Nanobody edits against a CGNR zinc finger protein

The target is a zinc finger CGNR domain-containing protein from Actinomycetes.

Target sequence, possibly a single domain: MSFAFVSGDLALDFLGTLKWRDGDQEELLSSPRDLASWALQAGVMTEPPRLSAAQFTALVELRESVYRLVKGTLAGSGWPEEDLRRVNSYADAPAPSFTLTDTGVRRHGTARSLGGEIARAAAELLSRRDELVIRECGRDDCTRIFIDRSRTGNRRWCDMEECGNRIKAAQYRARRRAQ

Starting nanobody, numbered sequentially along the chain: QVQLVESGGGLVQAGGSLRLSCAVSGRTSRVYTAGWFRQAPGKEREFVAGINRNSGRSYVADSAKGRFTISRDNAKNSVYLQMDSLKPEDTALYYCAAGNFYSGRISKSPERYDYWGQGTQVTVSS

Folding the sequences together gives this model.
């Protein structure tokens, strides 16, 4: 299963690495290698970071802390103190190093700098939440969260291919069976 | 998934009051915004009022400001529109709407709302 970058925000894309959160959850980050691959595909780094098992586990915990902070914001239930501390701790980390070469910019760093980029994106999102439209996917079993930047404000699915088309196809078949 | 049922409409004389209710059922944990829209014959659906579920922050359209109040009762999963000092131009079919979205400014655009009720008629006689 490949990673999807459909949320319009680095932190929200990171949350999407655990799919179907309210049902039969699908964990896309099964190993440190999967997370290093995500960092490359997300554009945080151009070289895979070295991640220990402990660092991997801590970054998955960061993902879940960010999820709880975002859901708390949407639902008005507040921010658990431990989750806020975890995000702020990572947000204090140095950014990945940048090296200009004749073929472009190389971005490289550590588990801390990867967590820092994610945490800073989350902090920016949460601090500017009132300037955004933050939406949950319209498919009942999908729990992906995205920023709706559509011109008419009517983007209902995180991904038309995975969620929008499947809903429309299922609704079409259900109506035909009811006839 | 989310169903909205309006009630409280009817016939009332100008200057009177009505209270509309919208019962929200189904998967309500993802409903973050609710509002009221109305549509008079031959006109487009227009925003009346909206409310943020968590903060209670609300916005009422200029045509109804000072006369209408939107409120919610999260324990009953309900949204209310108190309409006072009604005018004949308030005559319309009133729709409850809800959405799986958070917005700092209450959205006036019907396209942003995911779920709609069937509407309740309000008729204001002169």
């Amino acid at each position: 299963m490949s990673f999807a970058f459909v949320s319009g925000d680095l932190a929200l894309d990171f949350l999407g690495t655990l799919k179907w959160r309210d049902g039969d959850q699908e964990e896309l980050l099964s190993s440190p290698r999967d997370l290093a691959s995500w960092a490359l595909q997300a554009g945080v780094m151009t070289e895979p970071p070295r991640l220990s098992a402990a660092q991997f586990t801590a970054l998955v915990e960061l993902r879940e802390s960010v999820y709880r902070l975002v859901k708390g914001t949407l639902a008005g239930s507040g921010w658990p103190e431990e989750d806020l501390r975890r995000v702020n701790s990572y947000a204090d980390a140095p950014a990945p190093s940048f090296t200009l070469t004749d073929t472009g910019v190389r971005r490289h760093g550590t588990a801390r700098s990867l967590g820092g980029e994610i945490a800073r994106a989350a902090a920016e999102l949460l601090s500017r939440r009132d300037e955004l439209v933050i939406r949950e996917c319209g498919r009942d079993d999908c729990t992906r969260i995205f920023i709706d930047r559509s011109r008419t404000g009517n983007r209902r699915w995180c991904d038309m291919e995975e969620c929008g088309n499947r809903i429309k196809a299922a609704q079409y078949r259900a109506r035909r069976r009811a006839q | 998934q989310v169903q909205l049922v309006e009630s409280g409409g009817g016939l009332v004389q100008a200057g009177g009051s009505l209270r509309l209710s919208c019962a929200v059922s189904g998967r309500t944990s993802r409903v973050y915004t609710a509002g009221w829209f109305r549509q008079a014959p031959g006109k487009e659906r227009e925003f009346v009022a909206g409310i943020n579920r968590n903060s209670g922050r609300s916005y009422v359209a200029d045509s109804a400001k000072g006369r209408f109040t939107i409120s919610r009762d999260n324990a009953k999963n309900s949204v209310y529109l108190q309409m006072d000092s009604l005018k004949p131009e308030d005559t319309a079919l009133y729709y409850c709407a809800a959405g799986n979205f958070y917005s700092g400014r209450i959205s006036k655009s019907p396209e942003r709302y995911d779920y709609w009720g069937q509407g309740t008629q309000v008729t204001v006689s002169s």

All structures and outcomes here come from computation, and no affinity has been measured.

Variant 1. Consider R30H and Y102F. In CDR1, Arg30 forms a salt bridge with target Glu136 and bonds to the Asp140 backbone. In CDR3, Tyr102 rests against target Leu74 and Arg129 and hydrogen-bonds to Asp130 and the Ile134 backbone. The pair is predicted to worsen binding, so the start remains the running best. His30 hydrogen-bonds to target Asp22 and Glu136 but forms no salt bridge, and Phe102 lacks the hydroxyl that reached Asp130. Either loss could contribute.

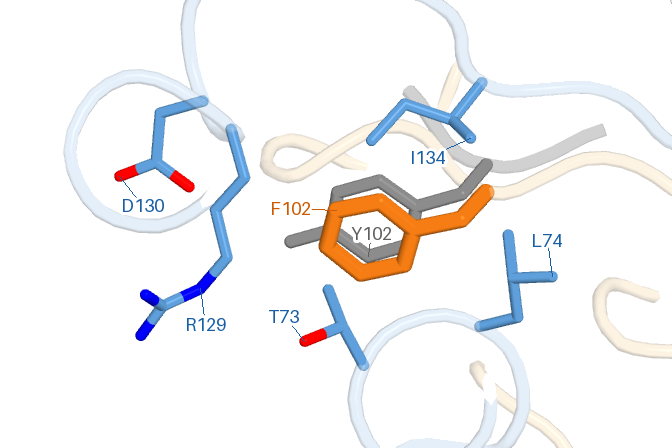
Y102F beside target Leu74, Arg129, Asp130 and Ile134, with the old side chain gray, the new one orange and target residues blue. These views use one predicted model apiece and draw its polar contacts as dashes; the description keeps to bonds found in a majority of the models.

Variant 2. R27F and Y32R both fall in CDR1. Arg27 pairs with target Asp22 and touches Asp140, while Tyr32 hydrogen-bonds to target Lys71 and Glu136 and lies against Leu74 and Ala75. When you put these edits into the binder, predicted affinity falls sharply, and both are dropped. No reliable complex emerges. Plausibly, phenylalanine cannot complement the acidic residues, and arginine fits poorly between a lysine and a nonpolar patch.

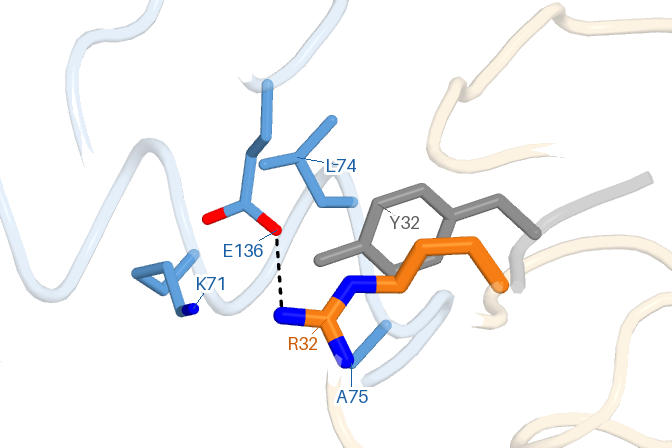
Y32R with target Lys71, Leu74, Ala75 and Glu136.

Variant 3. Y102F returns, now with D114S. Tyr102 hydrogen-bonds to target Asp130, and Asp114 in CDR3 forms salt bridges with target Arg135 and Arg156. The substitutions reduce predicted affinity and are not kept. The Asp130 bond disappears and Ser114 only grazes the arginines, although binder Asn100 gains hydrogen bonds to Arg135 and the Glu136 backbone. Losing the charge pairing is a likely cost, but it cannot be separated from the effect of Y102F.

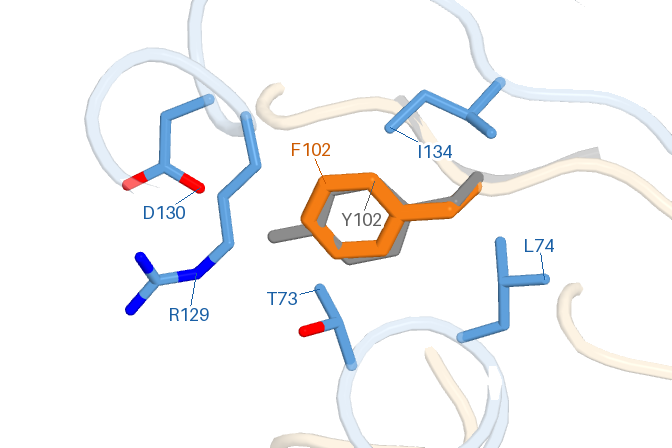
Y102F with target Leu74, Arg129, Asp130 and Ile134.

Variant 4. Consider Y32M and S103T. Tyr32 links target Lys71 and Glu136 to the Leu74 and Ala75 patch, while Ser103 in CDR3 just brushes target Leu132 and Val133. Binding is predicted to be much worse, and the running best stands. The binder has no dependable placement. Methionine offers neither tyrosine's ring nor its hydroxyl, which may matter, though the branched threonine could also be responsible.

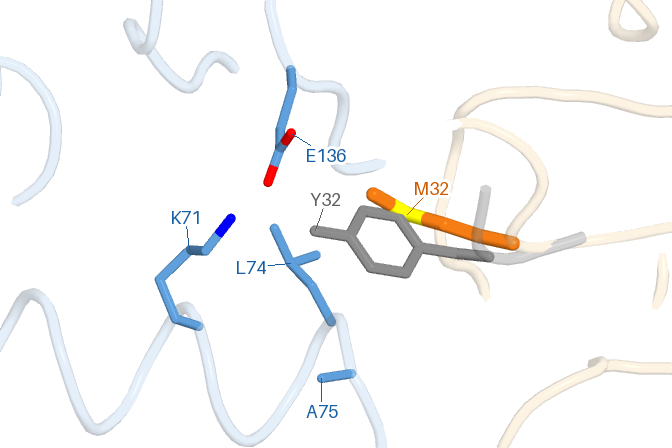
Y32M with target Lys71, Leu74, Ala75 and Glu136.

Variant 5. R30K shortens the residue that pairs with target Glu136, and R57S removes a CDR2 arginine that scarcely reaches target Asp130. When you put both in, predicted affinity rises, and this becomes the running best. Lys30 still lies against Glu136 but exchanges the salt bridge for hydrogen bonds to the backbone of target Cys137, Arg139 and Cys142. Ser57 makes no lasting contact, while binder Ser55 and Tyr102 gain packing on target Gly76 and Thr73, respectively. Lysine's compact amino group may suit the target loop, although R57S may share the credit.

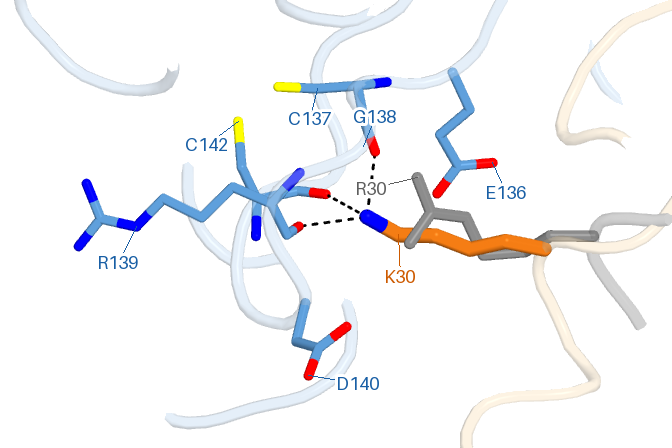
R30K with target Glu136 and the loop including Cys137, Arg139, Asp140 and Cys142.

Variant 6. The edits are N54V and R112H. Asn54 in CDR2 touches target Ala75. Arg112 in CDR3 contacts target Val133 and Gly153 and bonds through its backbone to Arg135, bringing like charges close. The substitutions are roughly neutral for predicted affinity and are not adopted here. Val54 still touches Ala75, and binder Asn52 gains a bond to the target Leu74 backbone. His112 keeps the Arg135 and Gly153 contacts but leaves Val133, so relief from repulsion may offset lost packing.

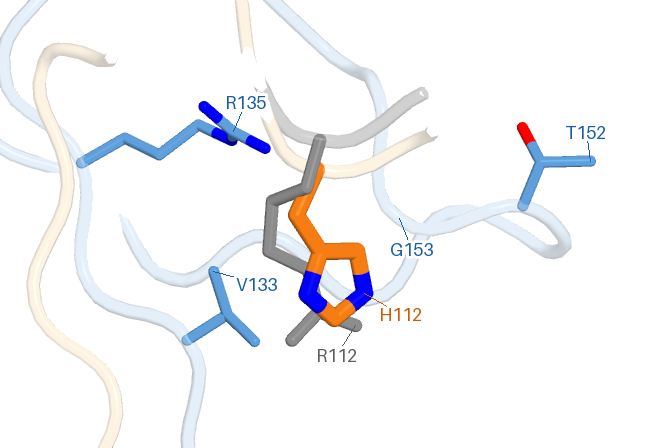
R112H with target Val133, Arg135 and Gly153.

Variant 7. Consider K30R and R112L. Lys30 bonds to the backbone of the target's Cys137 loop, and Arg112 sits against target Val133, Arg135 and Gly153. Predicted binding worsens greatly, so neither edit stays. Arg30 regains the Glu136 salt bridge and still bonds to the loop. Leu112 keeps much the same contacts as histidine did. These contacts do not explain so large a drop.

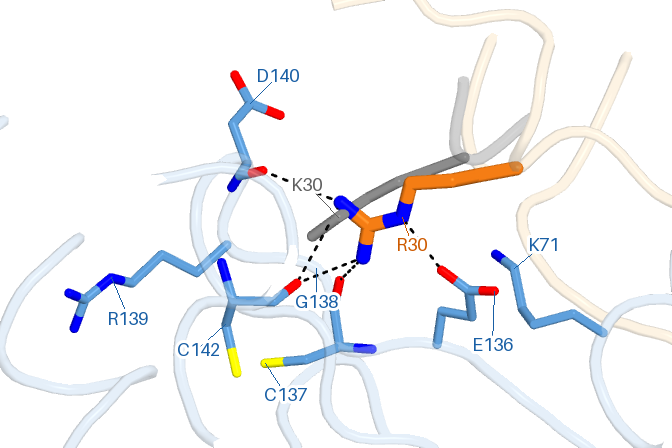
K30R with target Glu136, Cys137, Arg139, Asp140 and Cys142.

Variant 8. S29E changes a CDR1 serine that skims target Asp22, and F101L changes the CDR3 ring resting on target Val133 and Arg135. When you put them into the binder, predicted affinity falls steeply, and both are discarded. Glu29 places a negative charge near Asp22. Leu101 touches the same partners as before, but binder Arg112 loses Val133, and Tyr102 loses target Thr73. Charge repulsion and looser packing without the ring are both plausible causes.

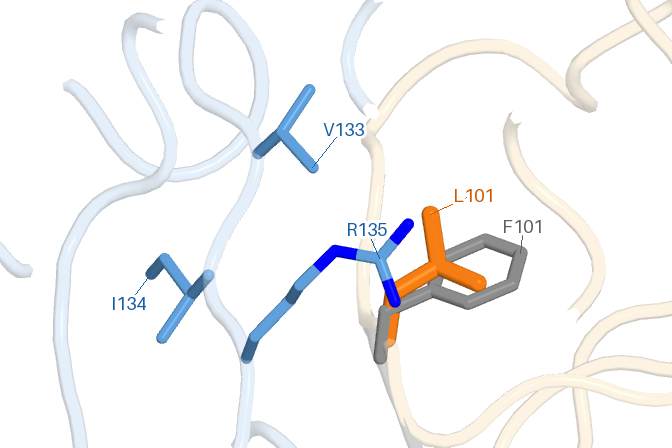
F101L with target Val133, Ile134 and Arg135.

Variant 9. S29Q comes with Y102L. Ser29 hardly meets target Asp22, whereas Tyr102 contacts target Thr73, Leu74, Arg129, Asp130 and Ile134. The substitutions greatly reduce predicted affinity and are set aside. Gln29 finds no stable partner. Leu102 retains Thr73, Leu74 and the Ile134 backbone bond but reaches neither Arg129 nor Asp130, suggesting that this site favors tyrosine's length and flat face.

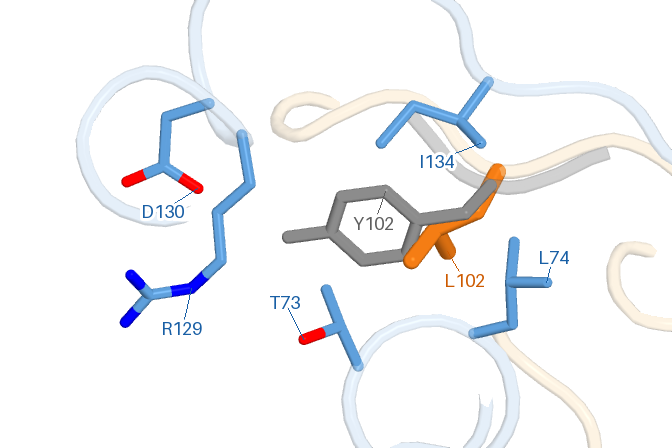
Y102L with target Thr73, Leu74, Arg129, Asp130 and Ile134.

Variant 10. Consider N52D and S103V. Asn52 in CDR2 lightly touches target Leu74, Ala75 and Gly76, and Ser103 lightly touches target Leu132 and Val133. The model predicts much worse binding, and the running best is unchanged. Asp52 has no steady partner and Val103 only grazes Leu132. Binder Phe101 and Arg112 both lose target Val133, though Asn100 gains hydrogen bonds. As with threonine, branching next to the backbone at 103 may disturb CDR3, but N52D clouds that reading.

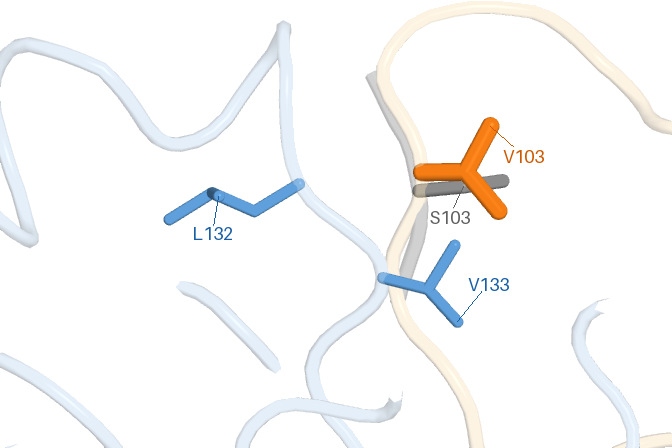
S103V with target Leu132 and Val133.

Variant 11. S103K is paired with R112H. Ser103 sits at the edge of target Leu132 and Val133, and Arg112 lies close to the like-charged target Arg135. When you put both in, predicted affinity rises, giving a new running best. Lys103 packs against target Glu131 and Val133, and His112 keeps arginine's contacts without the repulsion. Binder Gly104 and Arg105 gain backbone-to-backbone bonds with target Arg129 and Asp130, respectively. Tyr102 loses its Asp130 bond, which therefore seems dispensable here. Since R112H appeared in a neutral pair earlier, the long lysine may be what seats CDR3 better, although it is not tested alone.

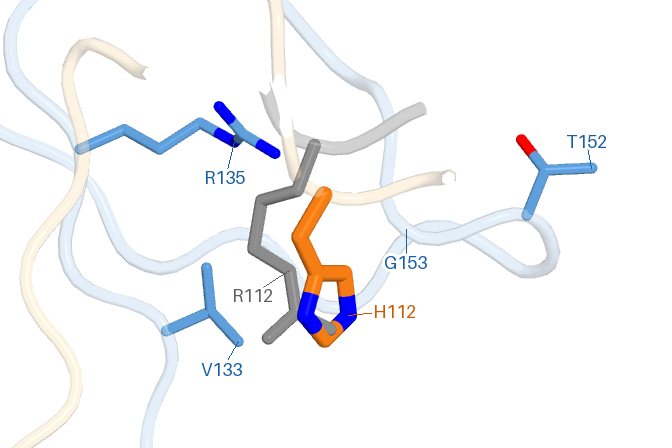
R112H with target Val133, Arg135 and Gly153.

Variant 12. The edits are R27E and G104R. Arg27 now forms a salt bridge with target Asp140, and Gly104 bonds to the target Arg129 backbone. The substitutions sharply reduce predicted affinity and are rejected. No trustworthy pose is found. Glutamate would face an acidic partner, and arginine would add bulk and positive charge near Arg129, so either could be disruptive.

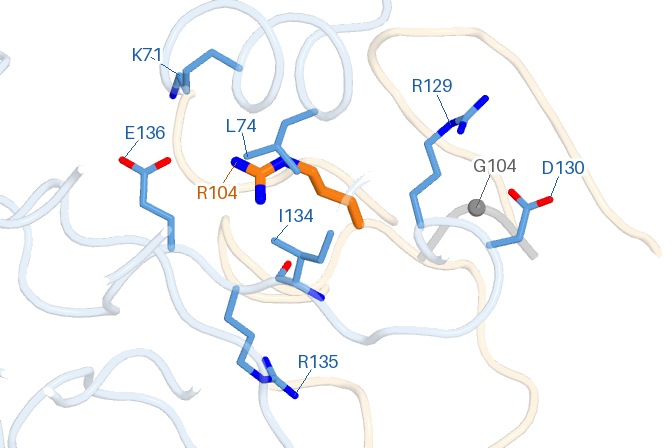
G104R, with the variant overlaid on the earlier design's pose, near target Leu74, Arg129, Asp130 and Ile134.

Variant 13. Consider Y32S and K103N. Tyr32 bonds to target Lys71 and Glu136 and touches Leu74, while Lys103 lies along target Glu131 and Val133. Predicted binding is far worse, and neither edit is retained. The model cannot settle on a complex. Both replacements are shorter and probably fall short of their partners, so serine's hydroxyl seems no substitute for one held out on a ring.

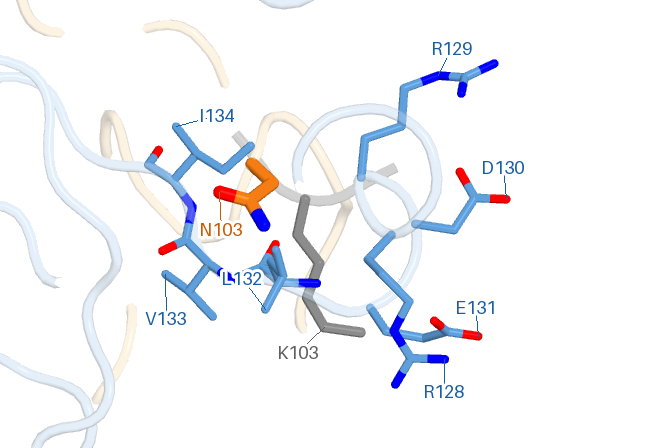
K103N, with the variant overlaid on the earlier design's pose, near target Glu131, Leu132 and Val133.

Variant 14. K30R is tried with F101K. Lys30 bonds to the backbone of target Cys137, Arg139 and Cys142, and Phe101 covers target Val133 and Arg135. When you put these in, predicted affinity plunges, so the running best stands. The binding pose is left uncertain. Earlier designs dock with Arg30, which casts more suspicion on Lys101, a positive charge replacing a ring beside Arg135.

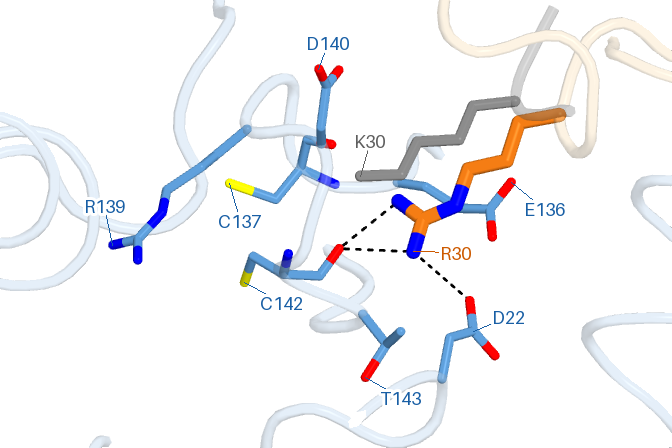
K30R with target Glu136, Cys137, Arg139, Asp140 and Cys142.

Variant 15. N54V and S55R are neighbors in CDR2. Asn54 bonds to the target Leu74 backbone and touches Ala75, while Ser55 only skims target Gly76. The substitutions enhance predicted affinity, and both join the running best. Val54 merely brushes target Thr73 and Gly76, and Arg55 has no persistent contact. However, binder Tyr32 and Arg53 now pack against target Ala75, while His112 loses Val133 and Arg105 loses packing on Asp130. The edited residues' own contacts do not explain the gain, which may come from a shift in the loops.

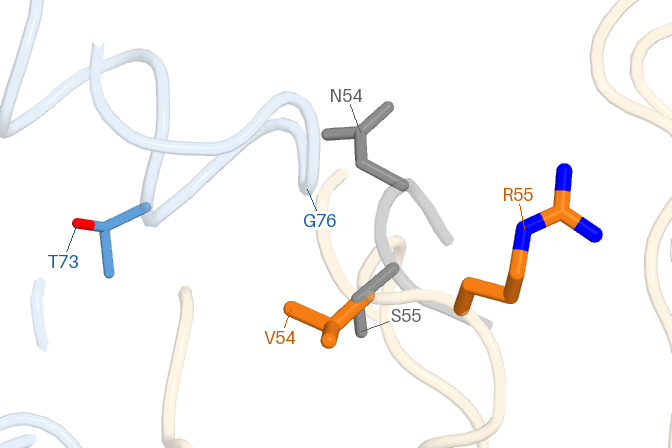
N54V and S55R, with the old binder overlaid on the new pose, near target Thr73 and Gly76.

Variant 16. Consider F101I and R105K in CDR3. Phe101 rests on target Val133 and Arg135, and Arg105 forms a salt bridge with target Glu131 and a backbone bond with Asp130. Binding is predicted to worsen greatly, and both edits are dropped. Ile101 keeps the same partners, but Lys105 holds no steady contact and binder Lys103 also leaves Glu131. The return of the Tyr102 bond to Asp130 does not compensate. The lost grip on Glu131, the missing ring, or both may account for the decline.

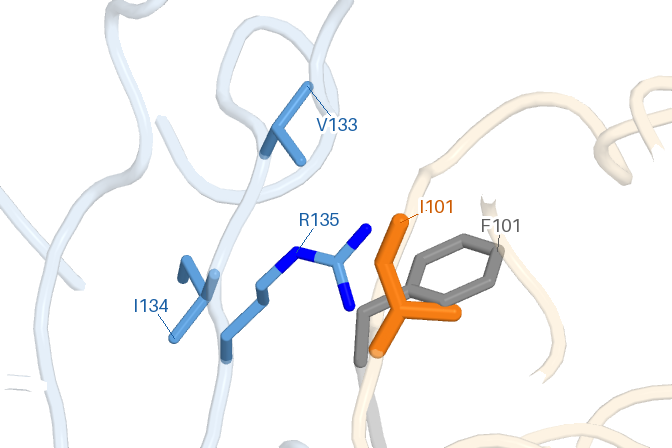
F101I with target Val133, Ile134 and Arg135.

The best design overall is variant 15, which carries R30K, N54V, S55R, R57S, S103K and R112H. It is predicted to bind far better than the start, with a confidently modelled interface.

Final sequence: QVQLVESGGGLVQAGGSLRLSCAVSGRTSKVYTAGWFRQAPGKEREFVAGINRVRGSSYVADSAKGRFTISRDNAKNSVYLQMDSLKPEDTALYYCAAGNFYKGRISKSPEHYDYWGQGTQVTVSS

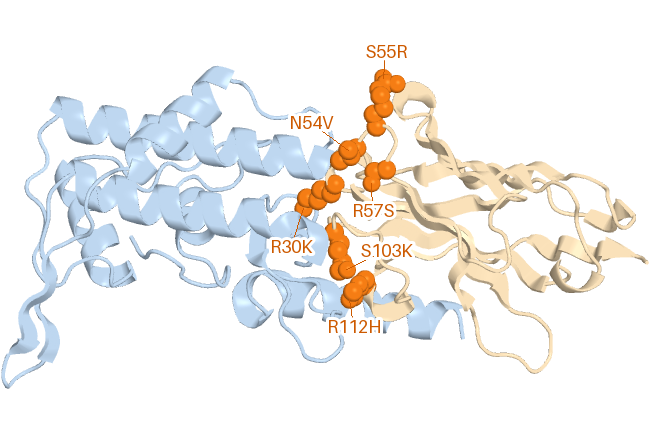
The whole final complex, with the target pale blue, the binder pale orange and side chains that differ from the start as orange spheres.

The predictions favor a binder whose CDR3 runs along target Arg129 to Glu136, making backbone bonds through Asn100, Tyr102, Gly104 and Arg105. They favor aromatic side chains at the core: Phe101 over target Val133 and Arg135, Tyr102 against target Thr73, Leu74 and Arg129, and Tyr32 between target Lys71, Leu74, Ala75 and Glu136. Every variant replacing one of these rings fares worse, though always with a second edit present.

Around that core, the predictions favor matched charges and enough reach. Binder Arg27 meets target Asp22 and Asp140, Lys30 meets the backbone of the Cys137 loop, Lys103 and Arg105 meet Glu131, and Asp114 meets Arg135 and Arg156. Histidine is accommodated at binder position 112, and CDR2 tolerates change at 54, 55 and 57. The changes to avoid, on these predictions, are acidic residues at binder positions 27 and 29, positive charge at 101, threonine, valine or asparagine at 103, and bulk at 104.